Engineer: The target is a PadR family protein, a bacterial transcriptional regulator. Its site is a mostly helical surface, bordered by strands and loops, where tyrosines lie among charged residues. Our minibinder has 72 residues.

Target sequence: MNTISSDVIRGYIDTIILFLLLNGPSYGYAISKEIREKSDDKYVIKETTLYSAFSRMQKNGYIQSYAGQAENGKKRTYYTITDEGRRHYRDKCEEWVLTKDVIERFITEE

Starting binder: GVRQQIDDTMEVYEGYAAIMMRLEGELDEARQAGDTEKAGITEAKIEIVEDIMAALSSRDYALEKILAALNQ

The two are predicted to dock like this:
Amino acid sequence: MNTISSDVIRGYIDTIILFLLLNGPSYGYAISKEIREKSDDKYVIKETTLYSAFSRMQKNGYIQSYAGQAENGKKRTYYTITDEGRRHYRDKCEEWVLTKDVIERFITEE
Amino acid sequence: GVRQQIDDTMEVYEGYAAIMMRLEGELDEARQAGDTEKAGITEAKIEIVEDIMAALSSRDYALEKILAALNQ
């Protein structure tokens, strides 16, 4: 099928999530849906992978959580990116540019 | 209606999301302590919670598609 290998995307899961938090807080359910939608169904993140990333990024200081309410009044845990998280995101974007440049020198498209 | 079912599914999902976060923290602590028995038990709990959350996510996806079709 036309989906990305988990080995290929593993190094950038945190970066993808941080990207989705750049414009404001979000919650896990919405983040999961956005990943699927923005990848055009090429990547469907597993819940374990998503919440493991949240745990890791909170521990590393890249995101914080808080209790909030959805528009329907129901309680939700929201995640917001920190200044350190924004720096990490930018560093990973630079890393990707270099990675892509190096790899493309050895791969031919057909 | 369908919107209420979506809201109810998301509420239950968020409850399990909180449990998942607690379990991920417990797993990290067990691994750092070298407590392989606790780590194994926690991993098993995480698998059960993931199965539940995956089912809820699938239900929400289907309901969202139904709602979109009804609003056309």

Analyst: All the structures and outcomes we discuss are computed predictions, not experimental measurements.

Engineer: In the binder's first helix, Y13 lies against target Y29 and E47 and hydrogen-bonds to E47. What does Y13D do?

Analyst: The predicted effect is negative, and the variant has no reliable placement on the target. Aspartate probably suffers both from losing the ring and from bringing a negative charge near target E47.

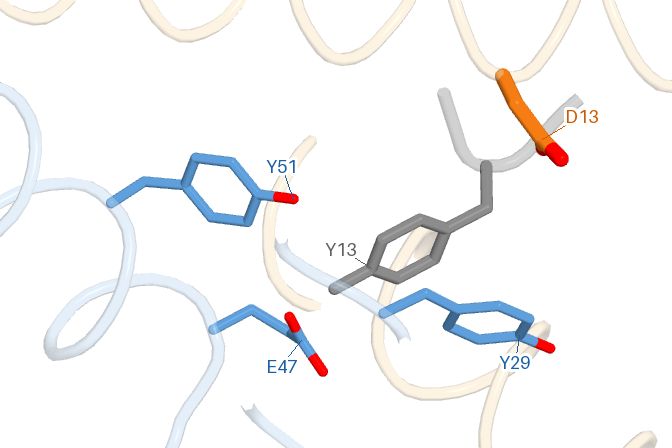
Y13D laid onto the earlier pose, with the old side chain gray, the new one orange, and target Y29, E47 and Y51 blue. Only one of the repeated predictions is pictured each time, with dashes for its possible hydrogen bonds; the discussion ignores those that don't recur across predictions.

Engineer: Next door, binder E14 rests against target R76. How does E14Y fare?

Analyst: It is a poorer predicted binder than the start. Its bound arrangement is uncertain, so I can only infer that an acid suits the neighborhood of that arginine better than a bulky ring.

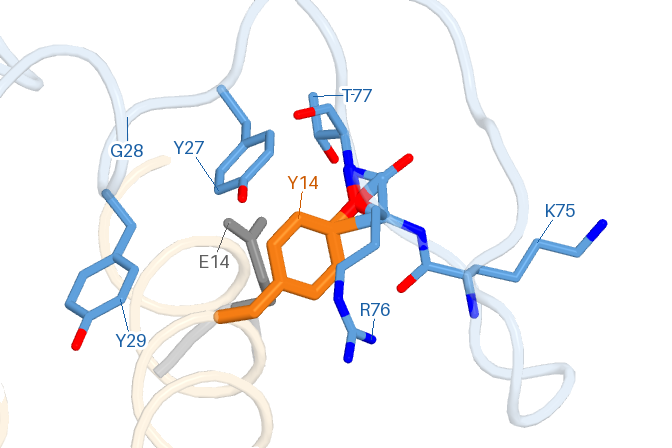
E14Y with target Y27, Y29 and R76.

Engineer: Back at binder Y13, what if Y13V puts a small hydrophobic group where the ring meets target Y29 and E47?

Analyst: That is predicted to destabilize the complex, and no dependable pose emerges. The starting interface may be too marginal to spare the tyrosine's reach and hydrogen bond.

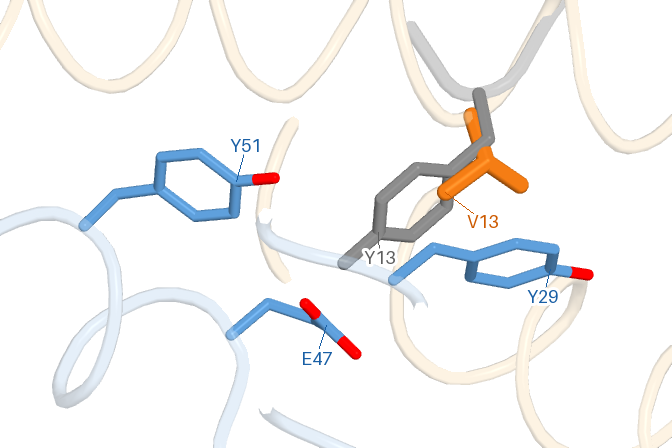
Y13V superimposed on the earlier pose, near target Y29, E47 and Y51.

Engineer: And E14W, replacing the glutamate beside target R76 with tryptophan?

Analyst: The predicted effect is negative here too, with the docking unresolved. Like tyrosine, tryptophan adds bulk and removes the charge, and either could be responsible.

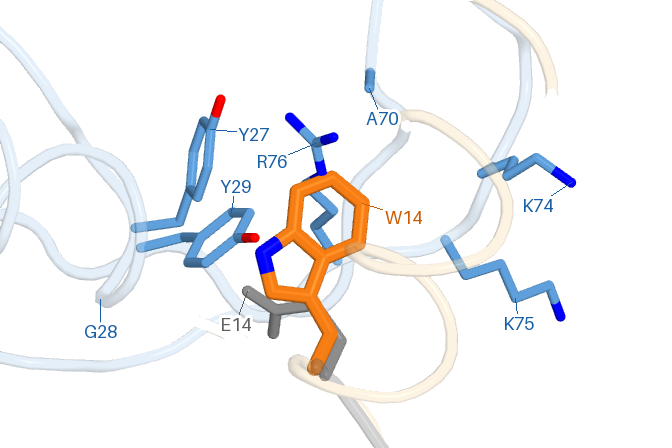
E14W laid onto the earlier pose, near target Y27, Y29, K74 and R76.

Engineer: In the binder's second helix, D60 touches target Y29 and hydrogen-bonds to it. What happens with D60P?

Analyst: Predicted binding is about the same, so the start remains the best design so far. Proline only grazes target Y29, and binder M10 loses contact with target Y27. However, binder Y61 gains a hydrogen bond from its backbone to target Y29, another to R36, and contact with K33. These gains and losses may cancel.

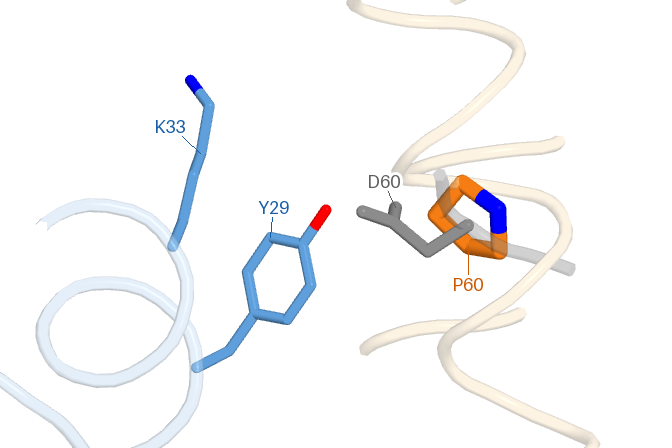
D60P beside target Y29 and K33.

Engineer: Binder M10, in the first helix, nestles against target Y27 and Y29. What about M10K?

Analyst: It makes a poorer predicted binder, whose position on the target is unclear. Methionine offers those rings a flexible nonpolar surface, and a charged lysine is probably harder to bury there.

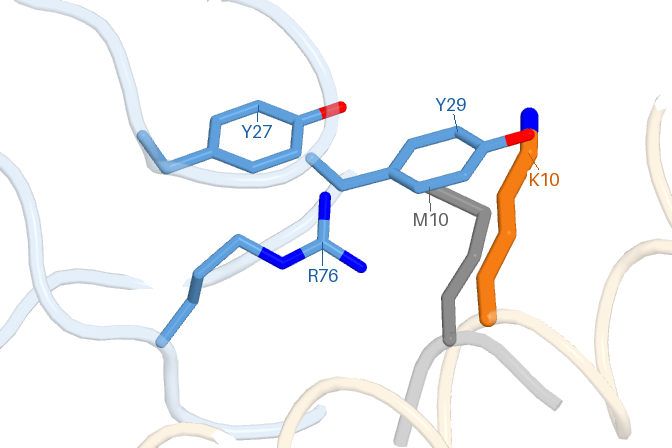
M10K with target Y27, Y29 and R76.

Engineer: Y13S swaps the tyrosine on target Y29 and E47 for a smaller residue that also has a hydroxyl. How does it compare?

Analyst: It is predicted to destabilize the complex. There is no trustworthy pose to inspect, but serine is likely too short to put its hydroxyl in the same place or to replace the ring's packing.

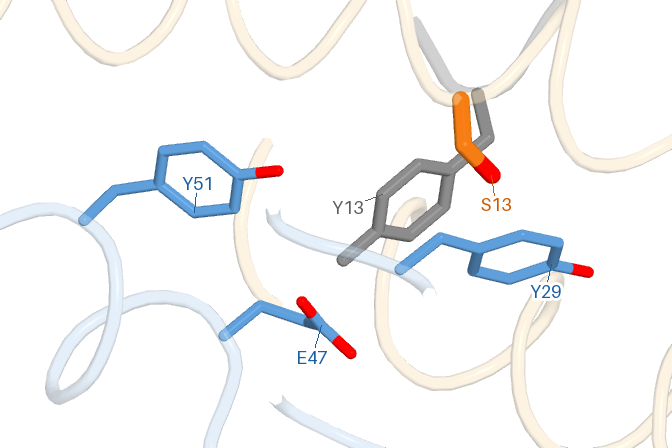
Y13S overlaid on the earlier pose, with target Y29, E47 and Y51.

Engineer: Binder E64, in the second helix, forms a salt bridge with target K33. What does E64F give?

Analyst: A negative predicted effect, again without a well-defined complex. Phenylalanine cannot pair with the lysine's charge, which is a plausible cause.

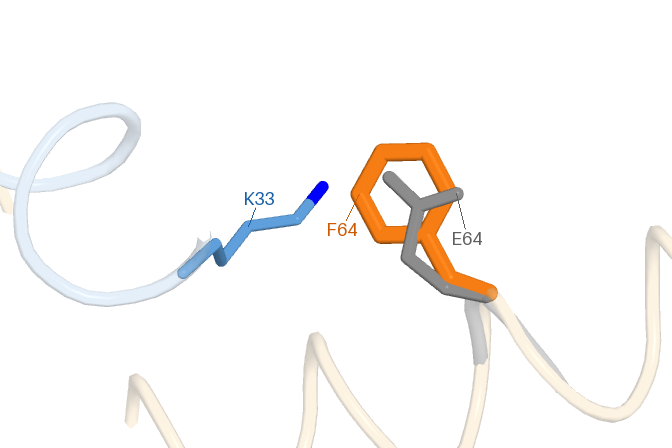
E64F laid onto the earlier pose, beside target K33.

Engineer: Binder E24 sits in the first helix against target S52. How about E24L?

Analyst: The predicted effect is strongly positive, and this becomes the best design so far. Leucine leans on target Y51, joining binder A17, M20 and M21 around that ring. It probably extends a hydrophobic patch where a charge is poorly suited. The gain comes even though binder D8 loses its salt bridge to target K74.

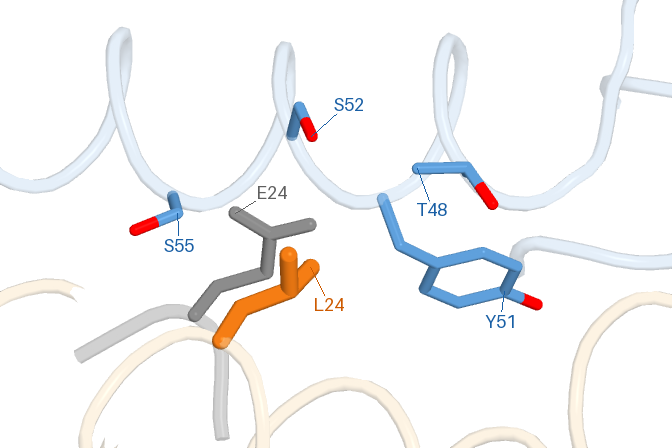
E24L among target T48, Y51, S52 and S55.

Engineer: With E24L carried forward, binder Y13 still contacts target Y29 and E47. What does Y13V do now?

Analyst: Predicted binding hardly moves, and the change is not kept. Valine holds on to target Y29 but lets go of E47. Meanwhile binder E14, M20 and Y61 gain contacts with target Y29, E47 and E37, respectively. An interface supported by L24 may be able to absorb a loss that the start cannot, so a change's effect depends on its background.

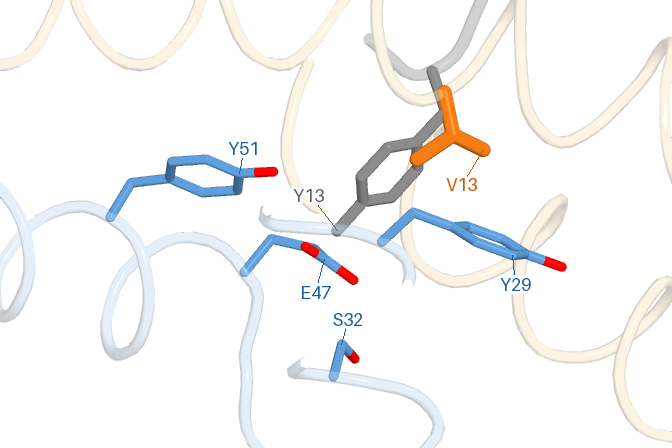
Y13V with target Y29, S32, E47 and Y51.

Engineer: In the second helix, binder E50 touches target K46 and E47 and hydrogen-bonds to the backbone of E47 and T48, as well as to the T48 side chain. It also sits near the like charge of E47. What comes of E50L?

Analyst: A far poorer predicted binder. Leucine lies against target E47 and T48 but forms no hydrogen bonds. Binder E11 gains a hydrogen bond to target N72, and binder E14 meets target Y29, without making up the difference. Covering polar groups with a nonpolar side chain probably costs more than relieving the repulsion saves.

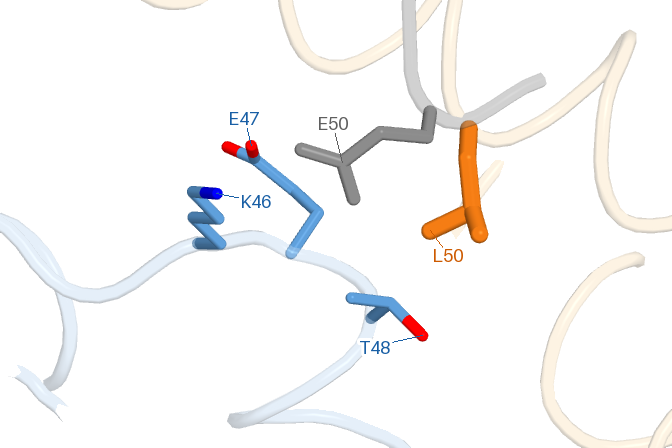
E50L beside target K46, E47 and T48.

Engineer: Binder A17, in the first helix, touches target Y51. What if A17L enlarges it?

Analyst: That is predicted to destabilize the complex greatly. Leucine still touches target Y51, and hydrogen bonds appear from binder Y13 to that tyrosine and from binder E14 to the backbone of target T77. These contacts don't explain the loss, though the space may simply suit a small residue.

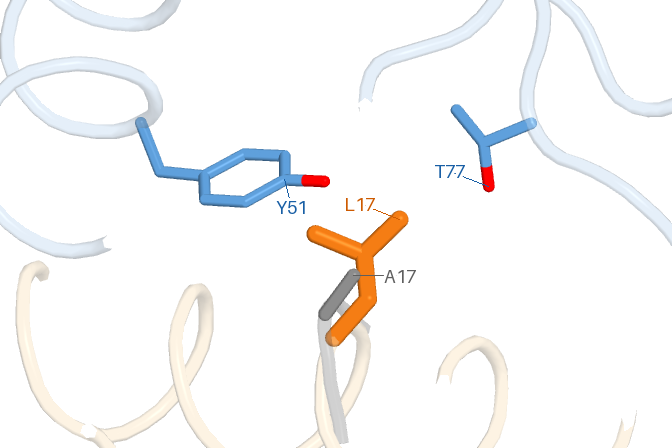
A17L with target Y51 and T77.

Engineer: Binder E14 now hydrogen-bonds to the backbone of target Y29 while resting on R76. What does shortening it with E14D do?

Analyst: It is predicted to stabilize the complex, so it joins E24L in the best design so far. Aspartate gives up the backbone bond, stays against target R76 and forms a salt bridge with it. The shorter acid seems to place its charge better, in a pairing that neither aromatic replacement could offer.

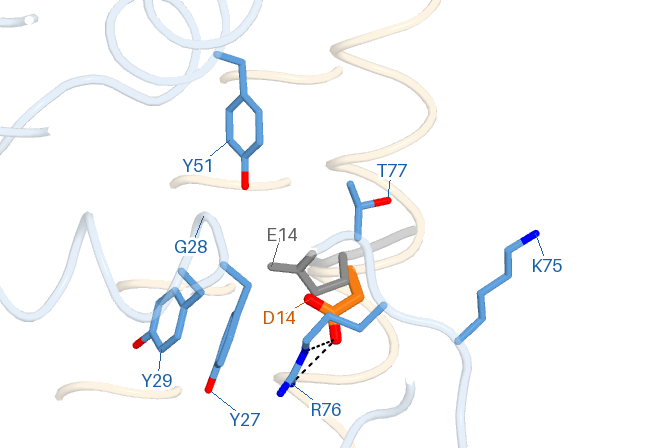
E14D near target Y27, Y29, R76 and T77.

Engineer: On that design, Y13A cuts the ring lying on target Y29 and E47 down to a methyl group. What follows?

Analyst: The predicted effect is strongly negative. Alanine still touches target Y29 but loses the packing and hydrogen bond with E47, although binder M20 now reaches that glutamate. Valine loses the same contacts and is tolerated alongside L24, so its extra bulk may matter, though the backgrounds also differ at binder position 14.

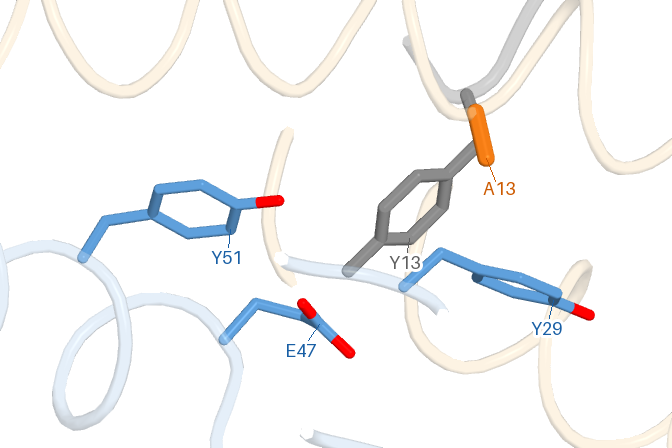
Y13A with target Y29, E47 and Y51.

Engineer: Binder Y61, in the second helix, lies along target R36. What is the result of Y61F?

Analyst: The predicted effect is neutral, and tyrosine stays. Phenylalanine keeps the same contact, suggesting that the ring matters more than the hydroxyl.

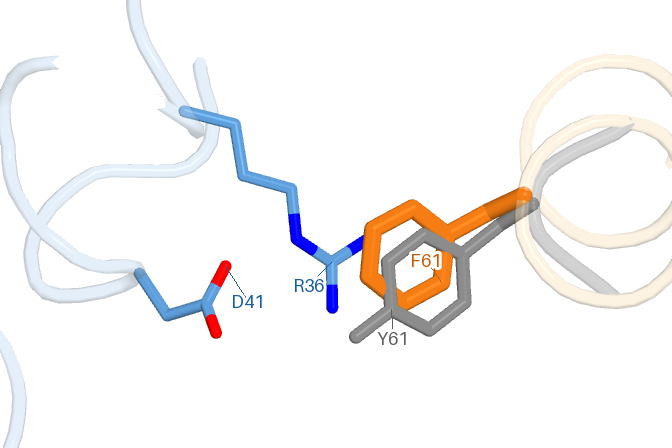
Y61F near target R36 and D41.

Engineer: What about E50H, where the glutamate contacts target K46, E47 and T48 and bonds to their stretch of backbone?

Analyst: It is a comparable predicted binder and is not adopted. Histidine touches target K46 and T48 without those hydrogen bonds. They therefore look dispensable, and leucine's problem is more likely its nonpolar character.

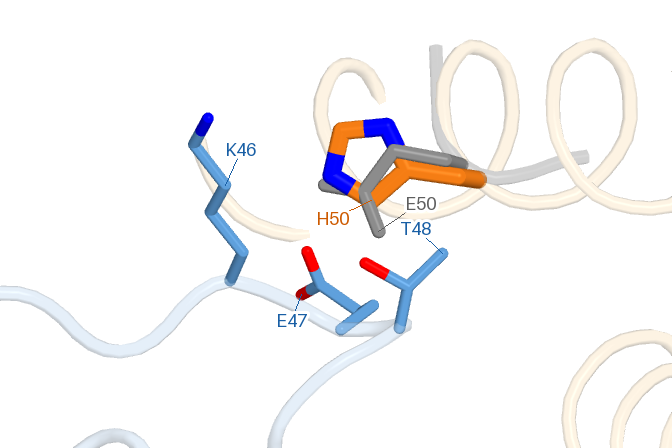
E50H with target K46, E47 and T48.

Engineer: Binder L24 leans on target Y51. How does L24Y compare?

Analyst: Predicted stability is essentially unchanged, so leucine remains. Tyrosine contacts target Y51, S52 and S55 and hydrogen-bonds to the backbone of T48, while binder D28 gains packing against target K59. Covering Y51, which both residues do, may be what counts, since the added contacts bring no clear benefit.

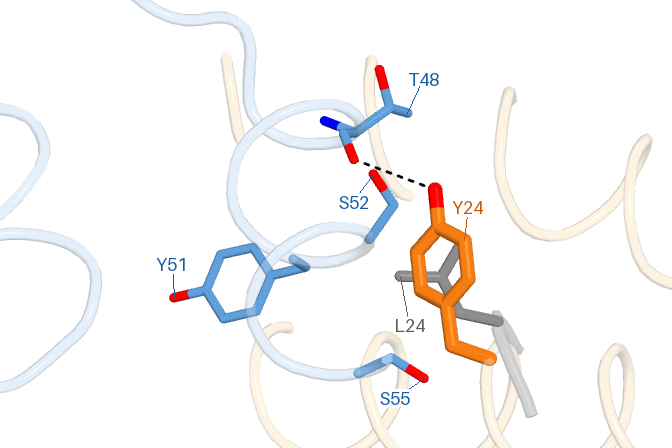
L24Y among target T48, Y51, S52 and S55.

Engineer: Binder D60 still touches and hydrogen-bonds to target Y29. What does D60I do?

Analyst: It gives a far better predicted binder and becomes the best design so far. Isoleucine sits against target Y29 without the hydrogen bond. Binder Y13 gains a hydrogen bond to target Y51, and binder Y61 contacts target K33 and bonds through its own backbone to Y29. Those Y61 contacts also appear with proline, which brings no gain in the starting design, so fuller nonpolar packing on the ring is the likelier reason.

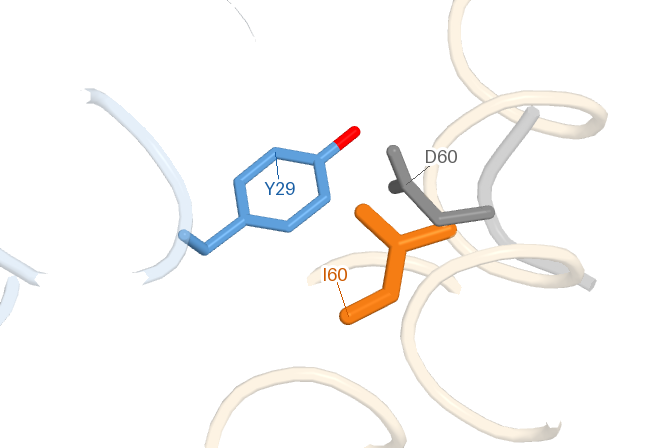
D60I beside target Y29.

Engineer: With I60 in place, binder E50 lies against target K46, E47 and T48, hydrogen-bonding to E47 and T48. What about E50S?

Analyst: It makes no appreciable difference to predicted binding, and glutamate is retained. Serine only brushes target E47 and T48, and binder M20 loses contact with T48. Together with histidine, this suggests that the position accepts polar residues of quite different sizes.

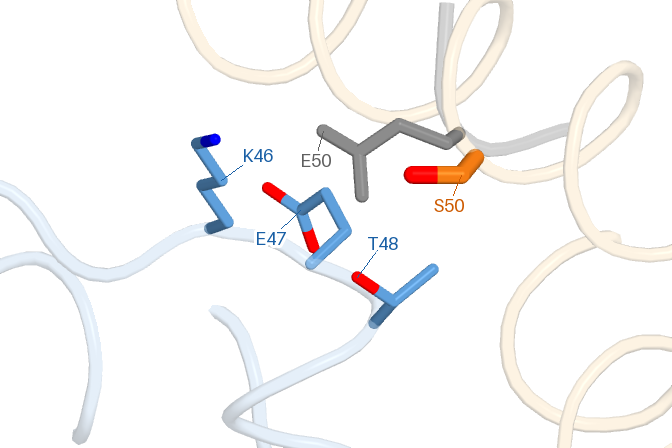
E50S near target K46, E47 and T48.

Engineer: Which design comes out best overall?

Analyst: The one with E14D+E24L+D60I, a far better predicted binder than the start, with a confidently modelled interface.

Its sequence is: GVRQQIDDTMEVYDGYAAIMMRLLGELDEARQAGDTEKAGITEAKIEIVEDIMAALSSRIYALEKILAALNQ

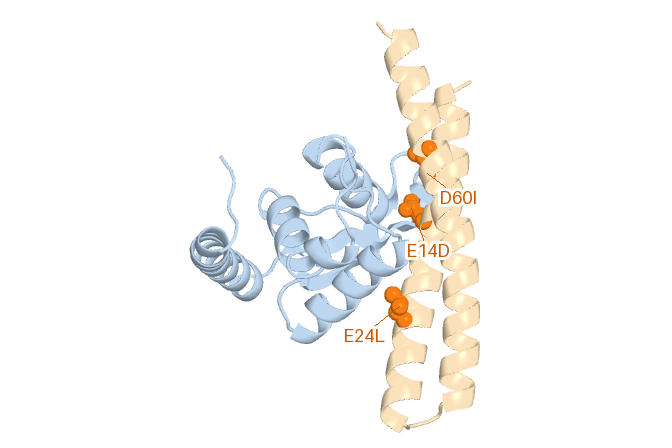
The whole final complex, with the target pale blue, the binder pale orange and the side chains of E14D+E24L+D60I as orange spheres.

Engineer: So what does this target want from a binder?

Analyst: The predictions favor nonpolar cover for target Y29 and Y51. Around Y29, that means binder M10, I60 and Y13, whose hydroxyl also bonds to target E47 and Y51. Around Y51, it means a small A17 among binder M20, M21 and M53, with leucine or tyrosine at 24. Nearby, they favor acids facing the target's basic residues, especially binder D14 at target R76 and binder E64 at target K33. Either tyrosine or phenylalanine serves at binder position 61, and position 50 accepts glutamate, histidine or serine.

On the binder, the predictions argue against lysine at 10, aromatics at 14, leucine at 17 or 50, acids at 24 or 60, and phenylalanine at 64. They also favor keeping Y13 at full size, since valine is tolerated there only once the interface has support elsewhere.